# Side-chain choices in a minibinder for an ECF sigma factor

The starting design is a 67-residue minibinder of two helices joined by a loop, modelled against a largely helical surface of an ECF-subfamily RNA polymerase sigma-70 factor from Alphaproteobacteria.

Starting binder: SMEELRRARARFRKYRRRYREAKRVDFGTDFEDGGEFTDNYYRKAVLYAFWMDAKSDLEDVERRLRQ

Target: MAIEEHIPALRRYARALVRDGDWADDLVQDCLERGISRFAQFQPGTNLRTWLFTILHNLHCDTLRRQNRRGVHVPIDDWLDNVQTGAEQPRAMHLRDFRRAFRGLPESDQQILLLIGVEGFSYEEVAQVLNVAVGTVKSRLFRARNRLKTRESEMNTPNATPNREGALAT

In silico complex, binder last:
Amino acid sequence: MAIEEHIPALRRYARALVRDGDWADDLVQDCLERGISRFAQFQPGTNLRTWLFTILHNLHCDTLRRQNRRGVHVPIDDWLDNVQTGAEQPRAMHLRDFRRAFRGLPESDQQILLLIGVEGFSYEEVAQVLNVAVGTVKSRLFRARNRLKTRESEMNTPNATPNREGALAT
Amino acid sequence: SMEELRRARARFRKYRRRYREAKRVDFGTDFEDGGEFTDNYYRKAVLYAFWMDAKSDLEDVERRLRQ
Repeated sequence: MAIEEHIPALRRYARALVRDGDWADDLVQDCLERGISRFAQFQPGTNLRTWLFTILHNLHCDTLRRQNRRGVHVPIDDWLDNVQTGAEQPRAMHLRDFRRAFRGLPESDQQILLLIGVEGFSYEEVAQVLNVAVGTVKSRLFRARNRLKTRESEMNTPNATPNREGALAT
Repeated sequence: SMEELRRARARFRKYRRRYREAKRVDFGTDFEDGGEFTDNYYRKAVLYAFWMDAKSDLEDVERRLRQ
């Protein structure tokens, strides 16, 4: 069974999307259980990875629906803990700037960037995963790019110091 | 102009390279370190967006210069 080959990708996507690590791991486990239990419905010769990500997406949507009905507040503590640490060190600042810009995007924009740019899905595959038209995928990617545009100079500015301090004895 | 084309090409090549470099730093599934693994994941996503923006700009410049 090839389902196990996709666990690392499912976990990376879930953890990037859901800020609570326990919730992300639960989401992945629920996805795998659903995929195994429904495997007879999987059409041989089609893309198993896309099918599994569709299951994950639908479960995520269900979780968000339940949270909204119960008024549950999702903590955002992962992203705040590191804002002040290493403020004087350029490399740490650059990495946190990328995380901050990404997490400032609407979730639909985050999904597009992760699925296409990190996980390598085609436009058509993402349209299937998210259950939207391909044109919607394209417009969301365009929107995500535009929202990041104003931050480009901040993230692209190499610190004038020789930030390649890793040239020290390592 | 040709200067505009050179700048668009340079920006495209820069972000393509930076995205590819970030993609090579994938150490598997270790997301519990708050260091380079986790932050590099978000960096790959943002660099992809910059690469796509640079690609679109380059295509626009090339189209204008062919007219």

The binder's second helix supplies most of the interface. Its A45, V46, L47 and F50 cover a hydrophobic patch that includes target F98, F102, L113 and L148, while its Y48 rests on target I116 and G117. From the first helix, binder R11, Y15 and R18 make polar contacts around target E152 and N156.

All structures and outcomes here come from computation, and none from measurement. Each step mutates the incumbent, the best design so far, and is compared with it.

Step 1. D26L with F31D gives a better predicted binder. Position 26 trades a glancing contact with target R12 for one with target V118, and loop position 31 has no lasting contact before or after. Binder N40 newly meets target L95, but the contacts do little to explain the gain. Both mutations are carried forward.

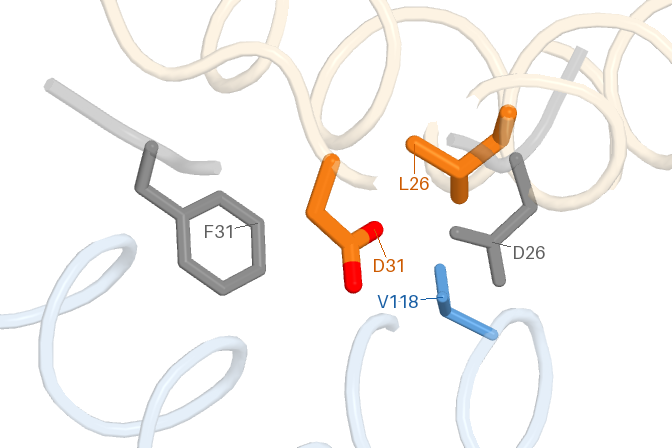
F31D and D26L near target V118, with the old binder laid onto the new pose; old side chains are gray, new ones orange and target residues blue. Each close-up shows one of several predicted models, with close polar atoms joined by dashes; the text follows the consensus of the predictions, so the two can differ.

Step 2. With Y15R and D53W, predicted affinity decreases sharply. In the incumbent, Y15 hydrogen-bonds to target E152 and N156, and D53 forms salt bridges with target R145 and K149. Tryptophan cannot make those bridges, but the variant cannot be placed reliably, so its contacts are unknown. The incumbent stays.

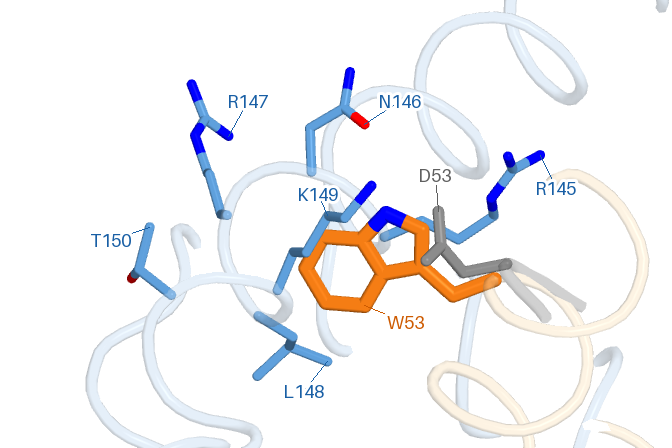
D53W near target R145, L148 and K149, with the variant laid onto the earlier design's pose.

Step 3. R43K and K44F leave predicted affinity about the same. K43 still lies against target L95 and F98 and adds a hydrogen bond to target H94. F44 keeps the contact with target V118 but loses lysine's hydrogen bond to the target G117 backbone. Gains and losses may cancel, and neither mutation is kept.

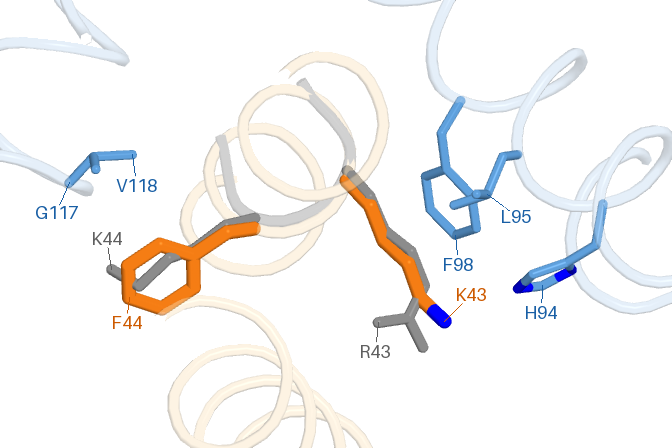
R43K and K44F with target H94, L95, F98, G117 and V118.

Step 4. The L47F, D53E variant is a far poorer predicted binder and is discarded. L47 had touched target F98, and D53 had paired with target R145 and K149, but no dependable pose emerges for their replacements. Both mutations preserve chemical character while adding size, which suggests a problem of fit at one site or both.

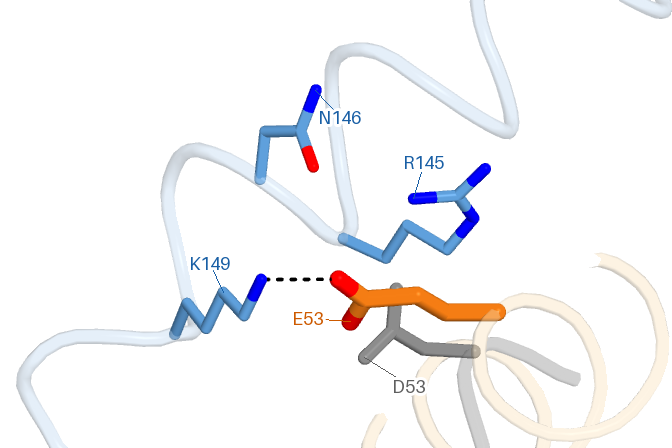
D53E beside target R145, N146 and K149.

Step 5. With K44M and D53N, predicted affinity increases. M44 stays against target V118 without the hydrogen bond to target G117. N53 gives up the salt bridges to target R145 and K149 but touches both, hydrogen-bonds to that arginine's side chain and backbone, and no longer puts a negative charge beside target E152. Elsewhere, binder E36 gains contact with target L95. Neither mutation can be credited alone, and both enter the incumbent.

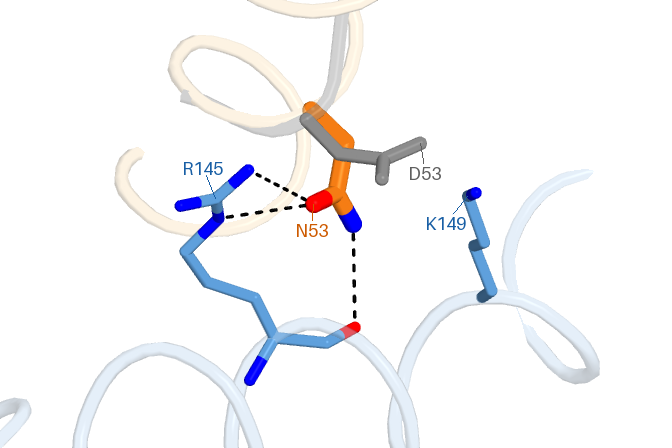
D53N with target R145 and K149.

Step 6. Y48P and A49Y make a far poorer predicted binder. Y48 had covered target I116 and G117, whereas proline only grazes the latter. Y49 reaches well beyond alanine's contact with target R145, even hydrogen-bonding to the backbone of target L113 and G117. Lost aromatic packing, a helix strained by proline or crowding at 49 may outweigh these additions. The incumbent stands.

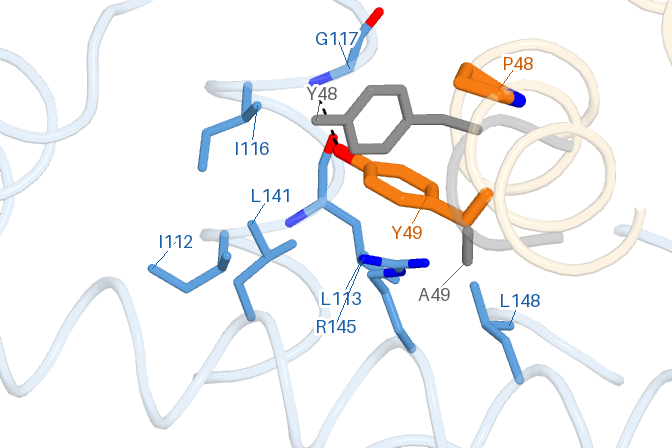
A49Y and Y48P among target L113, I116, G117, L141, R145 and L148.

Step 7. With F37Y and Y48H, predicted affinity is lower, and the pair is dropped. Position 37 touches target R12 with either ring. The smaller H48 keeps target G117 but loses target I116, and binder V46 and A49 also shed contacts. Reduced packing around 48 is the likelier cause, though it is not isolated.

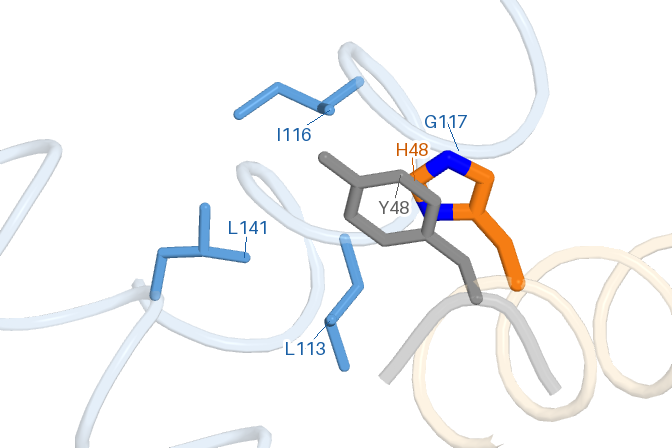
Y48H near target L113, I116, G117 and L141.

Step 8. After D33N and R43F, predicted affinity is essentially unchanged. N33 replaces salt bridges to target R11 and R15 with a hydrogen bond to the former. F43 covers target L95 and F98 as arginine did, suggesting that this position works mainly through its nonpolar surface. The incumbent is retained.

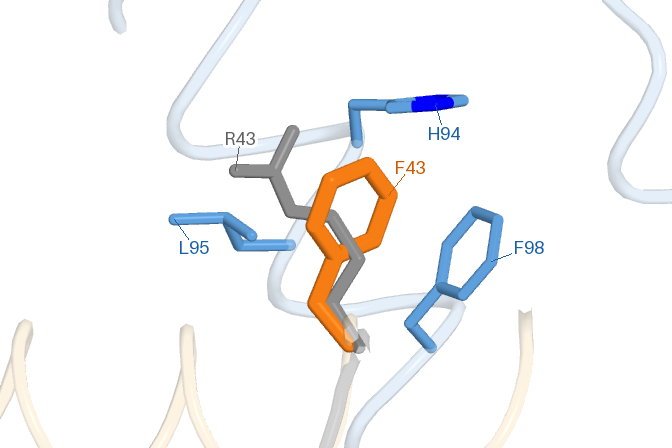
R43F against target H94, L95 and F98.

Step 9. E32Y with E36Q yields a comparable predicted binder, which is not adopted. E32 only brushed target P8, R11 and R15, while tyrosine settles on that proline. Q36 keeps its contact with target L95 but loses a salt bridge to target R91. Neither negative charge appears essential.

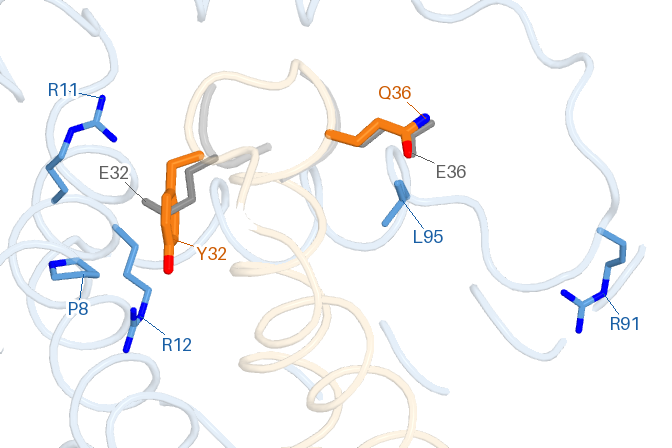
E32Y and E36Q with target P8, R11, R12, R91 and L95.

Step 10. With A45L and F50Y, predicted affinity is far lower. In the incumbent, A45 sits against target F102 and L113, and F50 against target L148 and E152. The variant's placement is too uncertain to assign contacts. Leucine's bulk or tyrosine's hydroxyl may be hard to accommodate on this largely hydrophobic surface, and neither is kept.

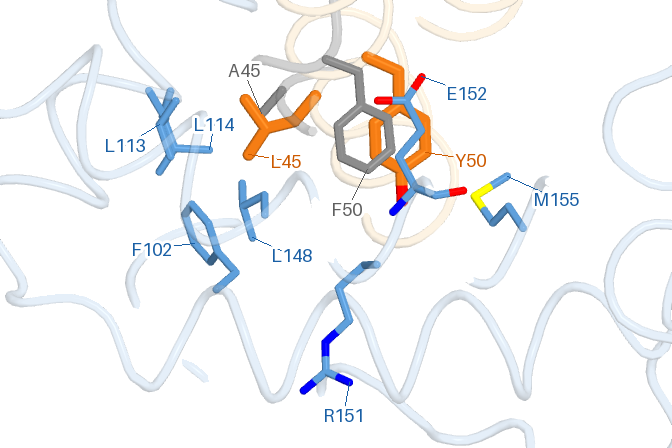
A45L and F50Y with target F102, L113, L148, E152 and M155.

Step 11. Y15I and E36K leave predicted affinity roughly level. Isoleucine loses tyrosine's hydrogen bonds to target E152 and N156, and K36 parts from target R91 and L95. These contacts may be dispensable, or offset by new ones such as a salt bridge from binder D57 to target K149. The incumbent is unchanged.

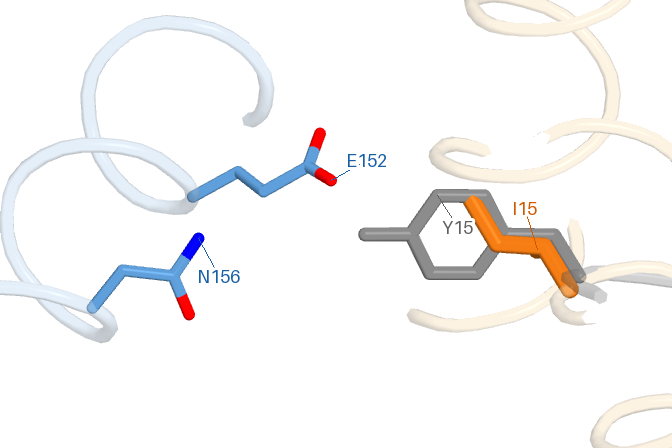
Y15I beside target E152 and N156.

Step 12. D39W with Y48N produces a much poorer predicted binder, which is set aside. W39 loses aspartate's salt bridge to target R99 and spreads onto target F98, F102 and R103, while N48 loses target I116. The whole pose shifts. Tryptophan may displace the helix, although the loss at 48 also echoes steps 6 and 7.

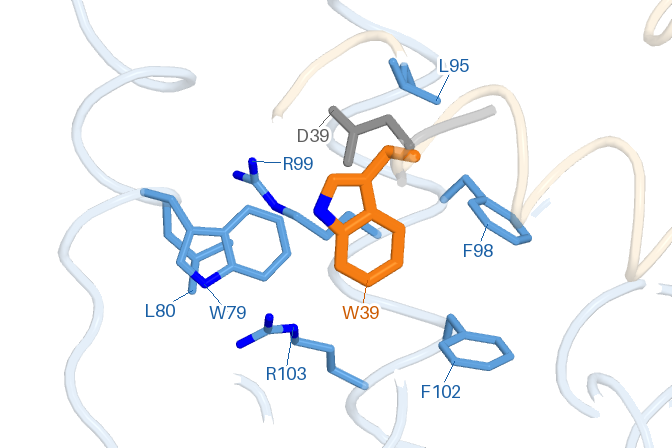
D39W among target L95, F98, R99, F102 and R103.

Step 13. With R18L and Y41I, predicted affinity is higher. L18 gives up arginine's hydrogen bond to target N156. Y41 had touched target R12, Y13, A16, L114 and V118 and hydrogen-bonded to target E119; of these, isoleucine retains only R12 and V118. Binder L26 now reaches target R12, but the contacts, mostly losses, do not explain the improvement. This variant becomes the incumbent.

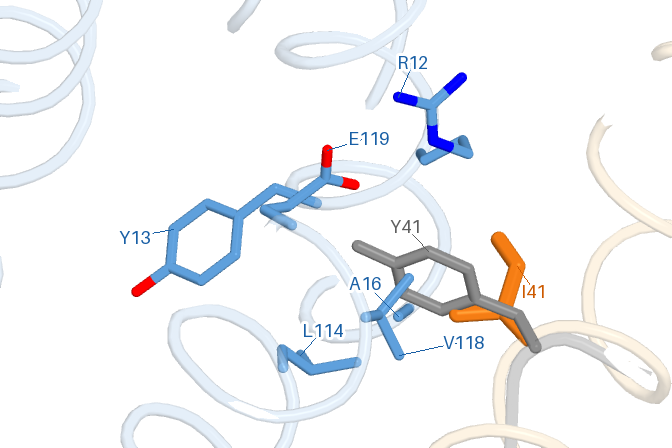
Y41I with target R12, Y13, A16, L114, V118 and E119.

Step 14. On combining A45L and L47M, predicted affinity decreases. L45 extends from target F102 to target F98, L113, L114 and V118, yet binder V46 loses target F102, and M47 leaves target F98. Together with step 10, this suggests that leucine at 45 disturbs its neighbours' packing, though it is never tested alone. The incumbent holds.

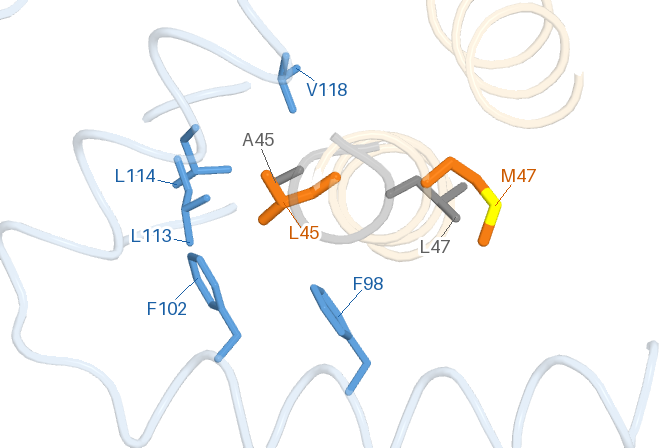
A45L and L47M near target F98, F102, L113, L114 and V118.

Step 15. The Y48M, N53W variant is a poorer predicted binder and is not kept. M48 exchanges target I116 for target L113. W53 still lies on target R145 and K149 but lacks asparagine's hydrogen bonds. Either loss could matter, and both fit the earlier results at these positions.

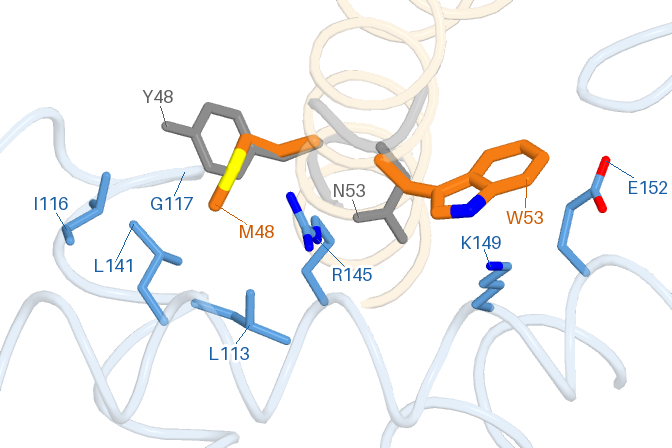
Y48M and N53W with target L113, I116, G117, R145 and K149.

Step 16. I41V and N53D make no appreciable difference to predicted affinity. Valine touches target R12 and V118, as isoleucine does. D53 regains its salt bridges to target R145 and K149, along with its closeness to negatively charged target E152. Aspartate thus seems acceptable here, a caution against crediting step 5 to D53N alone. The incumbent remains.

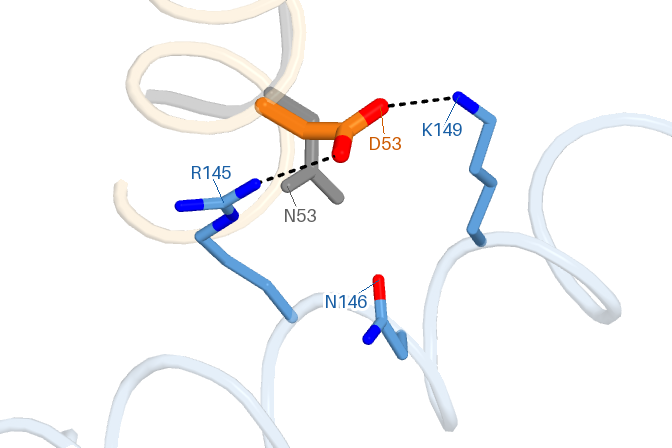
N53D beside target R145, N146 and K149.

The best design overall comes from step 13 and carries R18L, D26L, F31D, Y41I, K44M and D53N. It is a far better predicted binder than the start, with a confidently modelled interface.

Final binder: SMEELRRARARFRKYRRLYREAKRVLFGTDDEDGGEFTDNIYRMAVLYAFWMNAKSDLEDVERRLRQ

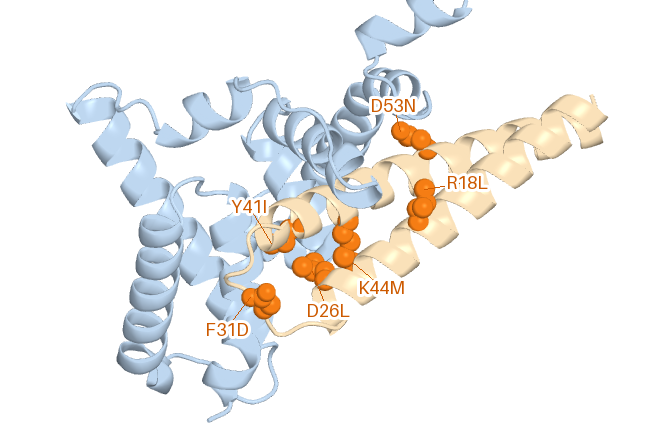
The final complex, with the target pale blue, the binder pale orange and side chains that differ from the start as orange spheres.

Against this target, the predictions favor a helix that lays a closely fitting nonpolar face over target L95, F98, F102 and L148. Binder Y42, A45, V46, L47 and F50 carry that face, helped by position 43, where arginine, lysine and phenylalanine all appear to serve. They favor tyrosine at binder 48, against target I116 and G117; every variant replacing it loses the I116 contact and has lower predicted affinity. Near target V118, the binder's isoleucine or valine at 41 and methionine at 44 are well accommodated.

Around this core, the favored designs meet the target's basic residues with polar ones: binder D39 pairs with target R99, and asparagine or aspartate at binder 53 faces target R145 and K149. Binder positions 15, 32, 33 and 36 seem more permissive. Because the mutations come in pairs, single-residue preferences remain inferences, but the predictions argue against enlarging the binder's alanines at 45 and 49, placing tryptophan at 39, or putting glutamate or tryptophan at 53, even where a larger side chain touches more of the target.